The target is an anti-sigma factor antagonist from Fusobacteriota, possibly a single domain of the full protein: MLEKEIVNNRVIVSIDMDFTIQEARELKREMKIWEAEDIINVVLDMSRVKYIDSSAIGVLVTLLKYTKKQNGSLKLYSVGDDVMRILKLVNLVSFFDITDKLE

The starting design is an 81-residue minibinder: SIIQKVAKKLFKMVEKFVDEVDEDTSEEEIKRKERELERKIDEYIEKVLKGVNDEEIKKKLREIHRFNKGLIKYFAELILN

The predicted pose of the binder on its target:
Amino acid sequence: MLEKEIVNNRVIVSIDMDFTIQEARELKREMKIWEAEDIINVVLDMSRVKYIDSSAIGVLVTLLKYTKKQNGSLKLYSVGDDVMRILKLVNLVSFFDITDKLE
Amino acid sequence: SIIQKVAKKLFKMVEKFVDEVDEDTSEEEIKRKERELERKIDEYIEKVLKGVNDEEIKKKLREIHRFNKGLIKYFAELILN
Repeated sequence: MLEKEIVNNRVIVSIDMDFTIQEARELKREMKIWEAEDIINVVLDMSRVKYIDSSAIGVLVTLLKYTKKQNGSLKLYSVGDDVMRILKLVNLVSFFDITDKLE
Repeated sequence: SIIQKVAKKLFKMVEKFVDEVDEDTSEEEIKRKERELERKIDEYIEKVLKGVNDEEIKKKLREIHRFNKGLIKYFAELILN
């Protein structure tokens, strides 16, 4: 179950320990709602995420395309070592805005 | 590095697949392109692995292979839904 906090046109979504097909499906459903509510800036709080798979990476690419189309942003906040290893392995670190600071 | 080169090449192949198909592409054609891409990726990785003796590098290449095949399935299903 994804926890979220909306302030103005930004949403912060907290991802659970496993970021897999279930979480990817929930995020895709949320994008439809965000489009209707003009939410264009998305922050994924990755601080609790220990595992991701290809479904997670796929939806991250989809989210990135969504936010760019809306002239907003996607930020991956507080990415841990295990997830960073996967992103480095598939050479997608530079593809995402990865940060430890939110402003 | 060989790891970075392979990762870049496979993801570019996946991106090309995503660019070639859309809502107007038939389900049969999407599945045909998916199978063709998977075959091409399998052949490429097999050739790369034959030239590698380091087991840790082989393990990483196989992981990259699995992730990109999963991406192909994800995007094929996304377009069909």

The site is mostly helical. It has a hydrophobic surface formed by the target's I57, V61, I86, L89, V90, L92 and F95, with polar residues such as K28, S54, R85 and N91 alongside. The binder meets it with two helices. Helix 1 presents A7, K8 and F11 to the stretch from V90 to F95, while helix 3 runs across the site from K60 and E63, near L89, to L78, beside K28.

All structures and binding outcomes here are computed, not measured, and reflect how a structure prediction model rates each variant's interface. Each variant is made from, and compared with, the working design, meaning the best one so far.

## Variant 1: position 4

Changing Q to H at position 4 leaves the prediction about level. This helix 1 residue only grazes the target's N91, whether it is glutamine or histidine. The binder's K8 loses its contact with N91 at no evident cost, which suggests that little depends on that contact. The starting design remains the working design.

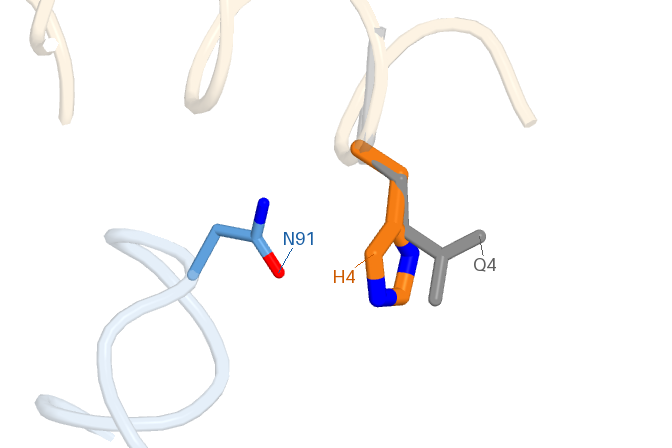
Q to H at binder position 4 near the target's N91, with the old side chain in gray, the new one in orange and target residues in blue. Each close-up shows one of several predicted models, with close polar atoms joined by dashes; some don't hold up in repeat predictions, and the text doesn't count them.

## Variant 2: position 20

With E to S at position 20, the variant scores about the same as the working design. Neither residue at this helix 1 position makes a lasting contact with the target, so removing the negative charge probably alters little that the target encounters. The change is not kept.

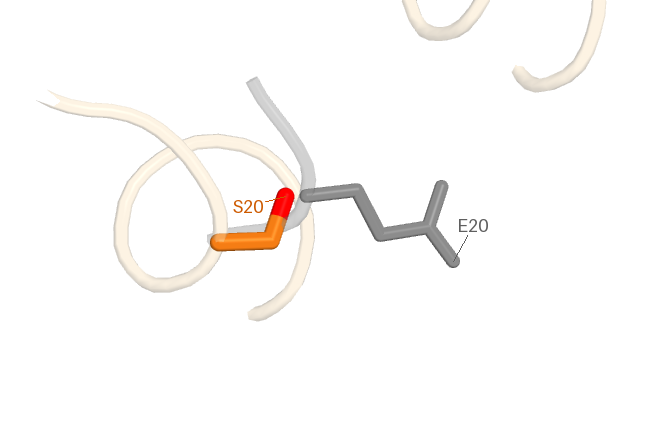
E to S at binder position 20, with no target residue close enough to be drawn.

## Variant 3: position 71

The change L to N at position 71 brings a large predicted loss. The leucine, on helix 3, rests against the target's I57, and with asparagine the model cannot place the binder confidently. The two side chains are similar in size, so polarity is the likely problem: an amide gives up hydrogen bonds to water when buried, and isoleucine's side chain offers none in return. L71 stays.

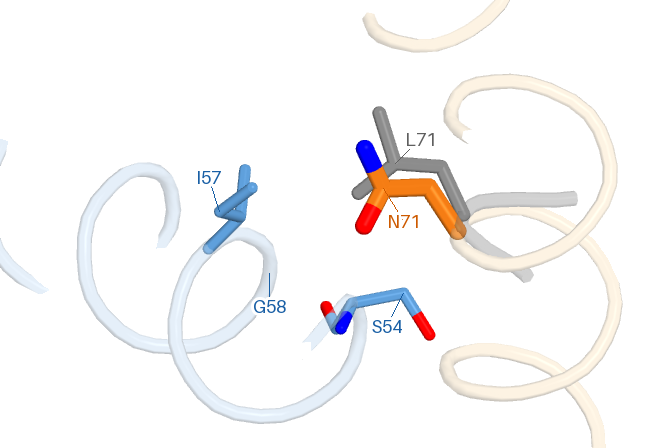
L to N at binder position 71, with the target's S54, I57 and G58.

## Variant 4: position 67

This variant changes F to S at position 67 and comes out far behind in the prediction. From the middle of helix 3, the phenylalanine reaches the target's D53, S54, I57, I86 and V90, bridging two parts of the site. The serine variant has no reliable docked structure. A small polar side chain presumably leaves this largely hydrophobic hollow unfilled, and the change is dropped.

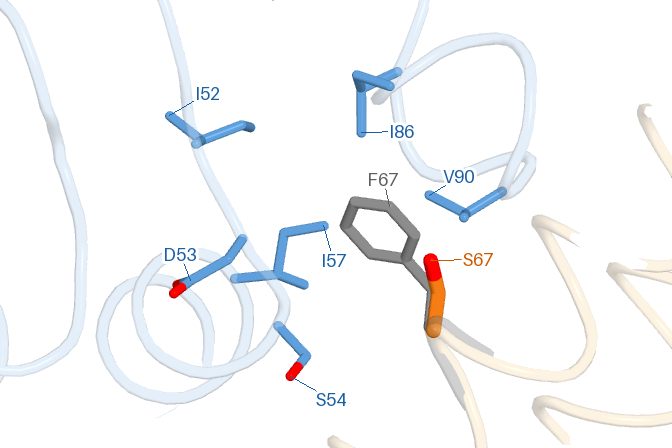
F to S at binder position 67, overlaid on the earlier design's pose, with the target's I52, D53, S54, I57, I86 and V90.

## Variant 5: position 63

Swapping E to H at position 63 gives no clear predicted gain or loss. The glutamate, on helix 3, forms a salt bridge with the target's R85 and lies against L89; histidine keeps only the L89 contact. Elsewhere, the binder's L71 gains contact with S54, while K8 leaves N91 and F67 leaves I86. The salt bridge appears dispensable, perhaps because water competes well for charges at the rim of an interface. With nothing gained, E63 is retained.

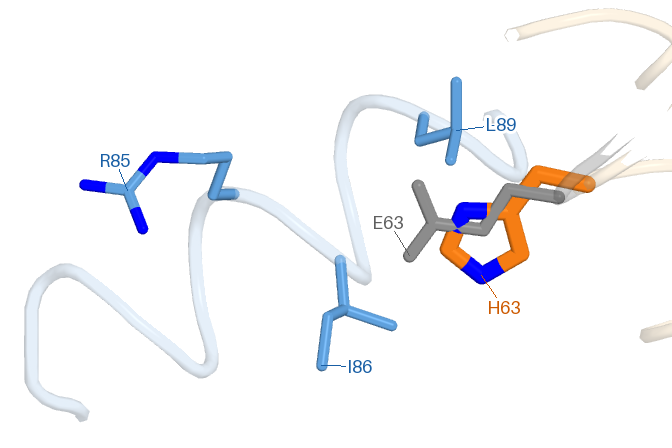
E to H at binder position 63, with the target's R85, I86 and L89.

## Variant 6: position 70

With G to H at position 70, the design scores far below the working design. The glycine, on helix 3, just brushes the target's S54, and the histidine variant yields no trustworthy arrangement of the two proteins. A faint contact need not mean spare room. Glycine may let the helix approach closely here, where a ring would collide with the target. The glycine stays.

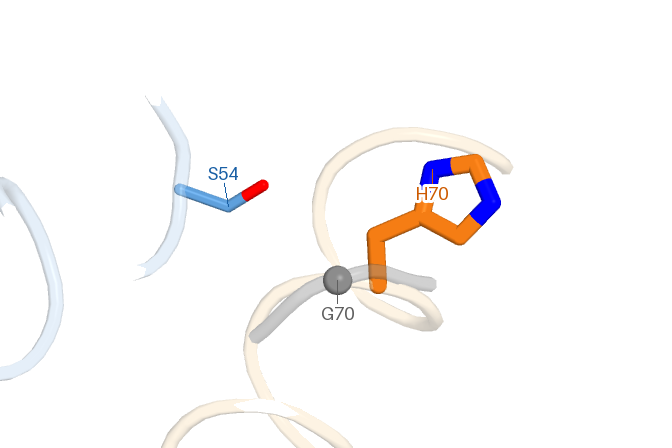
G to H at binder position 70, beside the target's S54.

## Variant 7: position 64

Changing I to R at position 64 puts the variant far behind in the prediction. The isoleucine, on helix 3, sits against the target's L89. With arginine the model is unsure how the binder docks, plausibly because a long, charged side chain is a poor substitute for a compact hydrocarbon next to leucine. The change is discarded.

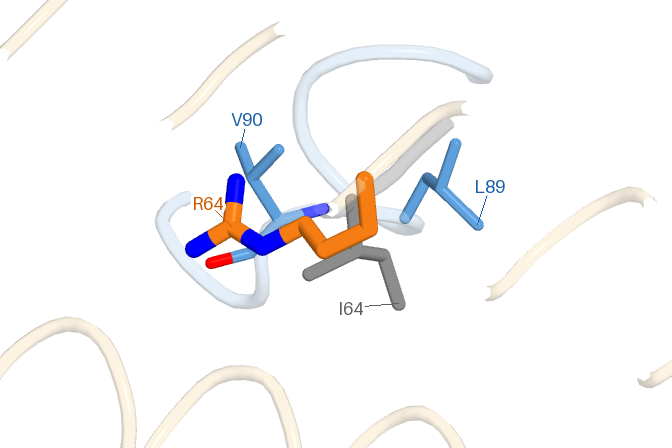
I to R at binder position 64, overlaid on the earlier design's pose, with the target's L89 and V90.

## Variant 8: position 67

For F to W at position 67, the prediction is essentially unchanged. Tryptophan keeps the phenylalanine's contacts, also reaches the target's I52, and makes a backbone hydrogen bond to S54. The binder's K60 meanwhile loses contact with L89. The hollow seems to accept a larger hydrophobic group without rewarding it, a reminder that more contact does not guarantee a better prediction. The working design stands.

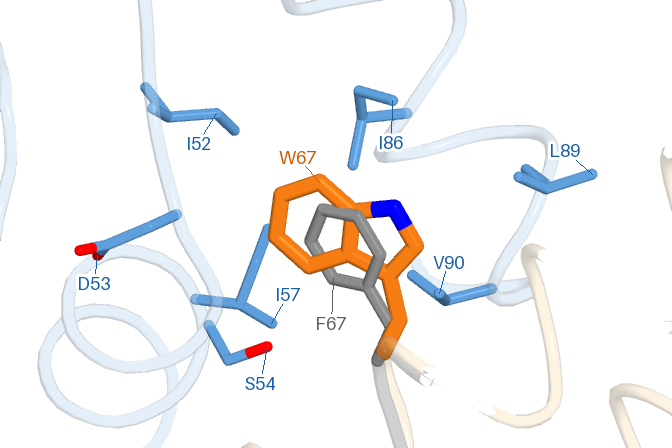
F to W at binder position 67, with the target's I52, D53, S54, I57, I86, L89 and V90.

## Variant 9: positions 7 and 70

Two changes come together, A to Y at position 7 and G to N at position 70, and the result is a large predicted loss. The alanine on helix 1 touches the target's V90, and the glycine skims S54; the variant has no dependable placement. Both changes add bulk close to the target, so either could cause crowding, and their effects cannot be separated. Neither is kept.

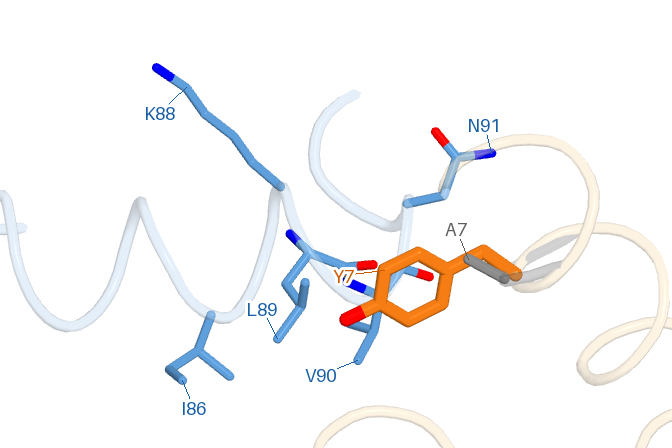
A to Y at binder position 7, overlaid on the earlier design's pose, with the target's I86, K88, L89, V90 and N91.

## Variant 10: position 70

The change G to S at position 70 scores plainly below the working design. The light contact with the target's S54 again gives way to an uncertain complex. Serine costs less than histidine did, which fits the idea of a tight gap where even a small side chain intrudes. G70 remains.

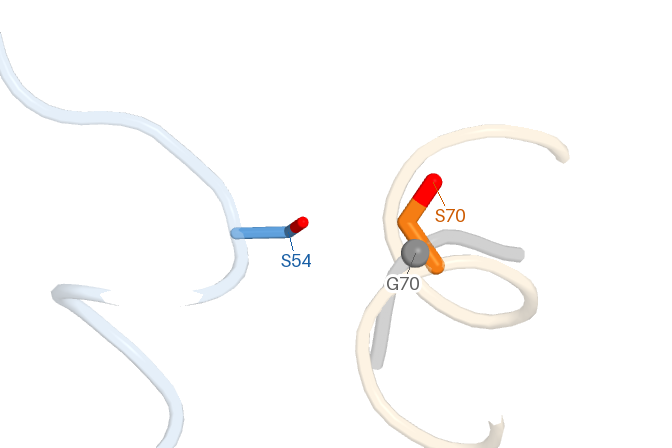
G to S at binder position 70, beside the target's S54.

## Variant 11: positions 71 and 78

Combining L to E at position 71 with L to E at position 78 comes out behind in the prediction. These helix 3 leucines lie against the target's I57 and K28, respectively, and the model finds no convincing position for the variant. Glutamate could in principle pair with K28, whereas a charge against I57 is unfavorable. Variant 3 makes position 71 the likelier cause, though this pair does not isolate it. Both changes are dropped.

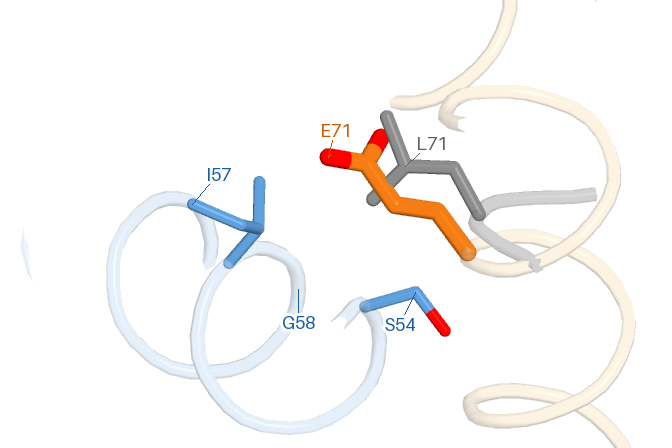
L to E at binder position 71, with the target's S54, I57 and G58.

## Variant 12: positions 14 and 67

Pairing V to A at position 14 with F to L at position 67 scores far below the working design. V14, on helix 1, has no persistent target contact, while F67 fills the hollow between the target's I57 and I86. The variant cannot be docked with confidence. Both changes shrink a hydrophobic side chain, and this result alone cannot say which matters. The pair is not carried forward.

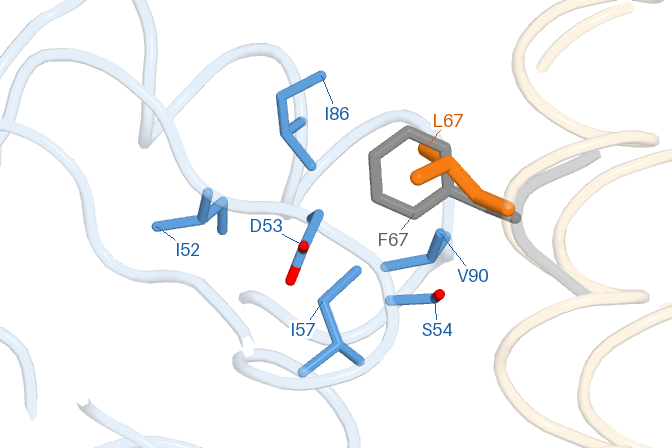
F to L at binder position 67, with the target's I52, D53, S54, I57, I86 and V90.

## Variant 13: position 67

On its own, F to L at position 67 comes out ahead in the prediction. Leucine keeps the contacts with the target's I86 and V90 and adds L89. It no longer packs against D53, S54 or I57, but its backbone forms a hydrogen bond to S54. The binder's A7, K8 and K60 lose their contacts with V90, N91 and L89, respectively.

The branched side chain may fit the aliphatic side of the hollow better than a ring, letting the binder settle differently. The hydrogen bond is unlikely to be the whole explanation, since tryptophan makes one too. This result also implicates V to A at position 14 in the previous loss, perhaps through weakened packing within the binder. The variant with L67 becomes the working design.

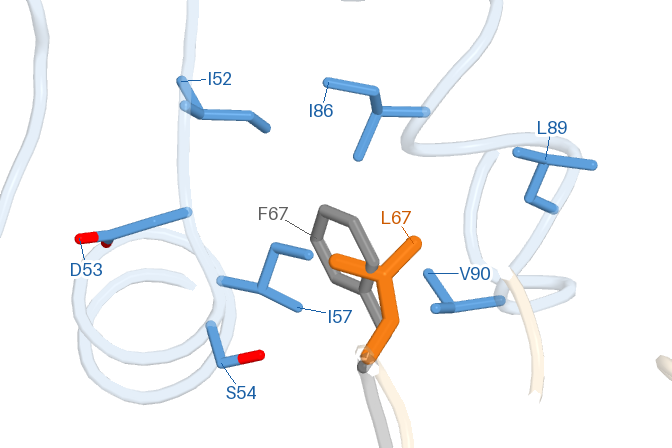
F to L at binder position 67, with the target's I52, D53, S54, I57, I86, L89 and V90.

## Variant 14: position 75

Changing F to Y at position 75 gives a plain predicted loss. Both rings, on helix 3, rest on the target's V61, so the contacts do not explain the difference. The added hydroxyl may be crowded or lack a hydrogen bond partner. F75 stays.

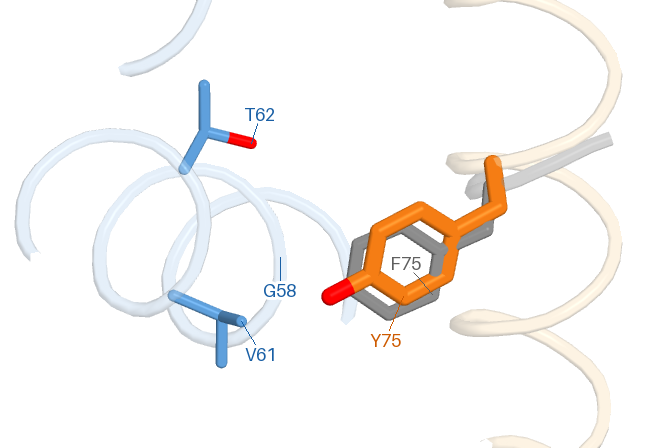
F to Y at binder position 75, with the target's G58, V61 and T62.

## Variant 15: position 78

With L to Q at position 78, the variant scores above the working design. Near the end of helix 3, leucine simply leans on the target's K28, whereas glutamine forms a hydrogen bond with it. An amide oxygen can accept a hydrogen bond from lysine's charged tip, which probably makes it the better partner at this edge of the site. Q78 joins L67 in the working design.

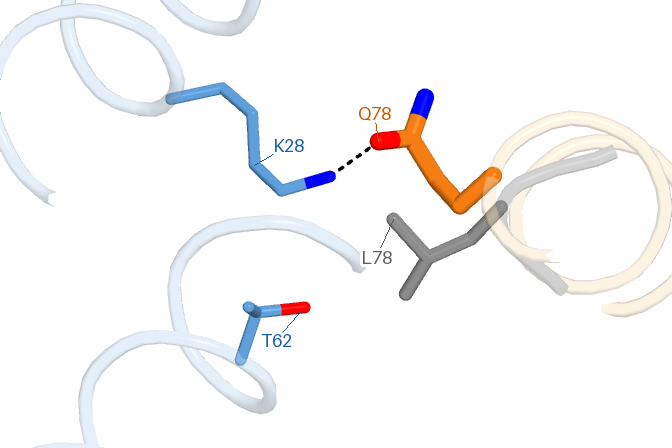
L to Q at binder position 78, with the target's K28 and T62.

## Variant 16: positions 4 and 60

Together, Q to P at position 4 and K to N at position 60 bring a predicted gain. By now neither Q4 nor K60 has a stable target contact. Proline makes none either, and asparagine only brushes the target's R85, so the contacts explain little. Removing a positive charge near R85 could ease repulsion, and proline can be accommodated in a helix's first turn, but neither change can be credited alone. Both enter the working design.

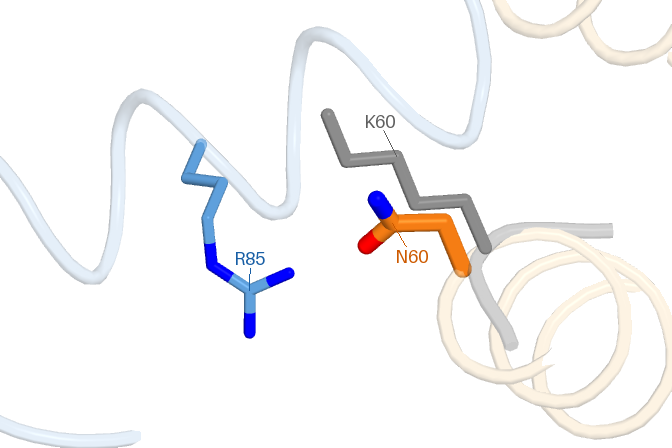
K to N at binder position 60, near the target's R85.

## Variant 17: position 77

The change E to D at position 77 leaves the design roughly even in the prediction. This helix 3 position has no regular contact with the target in either form. Shortening the side chain while keeping its charge seems to matter little, and E77 is retained.

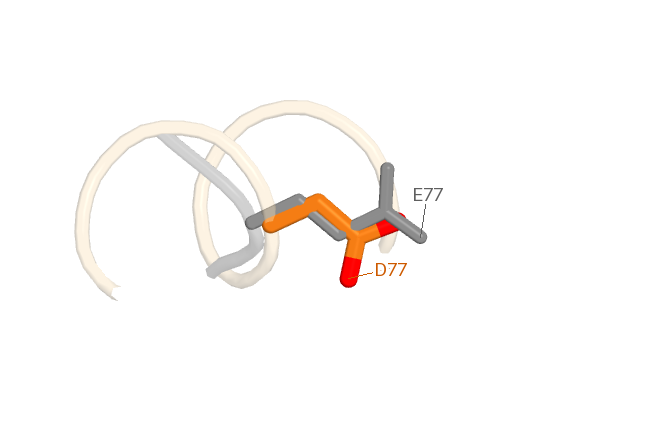
E to D at binder position 77, with no target residue close enough to be drawn.

## Variant 18: positions 64 and 71

This variant combines I to N at position 64 with L to S at position 71, and it falls far behind in the prediction. Asparagine still touches the target's L89 and adds a hydrogen bond to its backbone. Serine keeps the leucine's contact with I57 but not with S54.

The wider interface shifts too. The binder's A7 regains V90, and V18 reaches V61 and makes a backbone hydrogen bond to K65. Meanwhile F11 leaves N91, F75 leaves V61, and L67 loses its hydrogen bond to S54. The new contacts apparently cannot make up for replacing hydrophobic side chains with polar ones, in line with variants 3 and 7, though each change's share is unknown. Neither is kept.

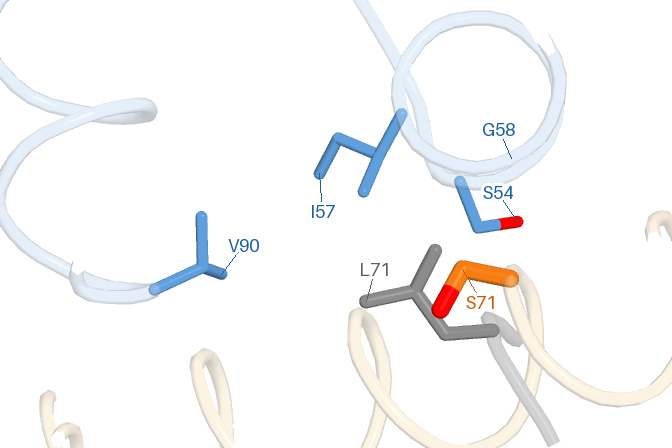
L to S at binder position 71, with the target's S54, I57, G58 and V90.

## The final design

The best design overall is variant 16, which carries P4, N60, L67 and Q78. It scores far above the starting design, and its interface is predicted with confidence.

Its sequence is: SIIPKVAKKLFKMVEKFVDEVDEDTSEEEIKRKERELERKIDEYIEKVLKGVNDEEIKKNLREIHRLNKGLIKYFAEQILN

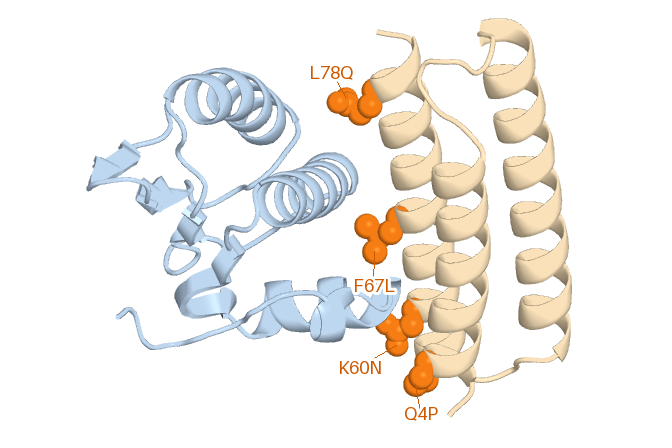
The final complex, with the target in pale blue, the binder in pale orange and the side chains that differ from the start as orange spheres.

## What this target wants

The predictions favor a hydrophobic stripe along the binder's helix 3. I64 lies against the target's L89, L67 against I86, L89 and V90, L71 against S54 and I57, and F75 against G58 and V61. At position 67, leucine does better than either aromatic tried, and at position 75, phenylalanine does better than tyrosine. Y74 covers the target's S55, G58 and V59, while on helix 1, A7 touches L89 and F11 meets N91, L92 and F95. None of these last three is changed alone, so their preferences remain open.

Polar side chains are favored at the edges, most clearly glutamine at binder position 78 facing the target's K28. P4 and N60 are supported only as a pair. The salt bridge from the binder's E63 to R85 appears optional, and positions 20 and 77 tolerate the changes tried.

The predictions argue against polar or charged residues at binder positions 64 and 71, serine at 67, and every replacement tried for G70, where the close approach to the target's S54 seems to need glycine. They also favor keeping V14, which may support the binder's fold despite having no steady contact with the target.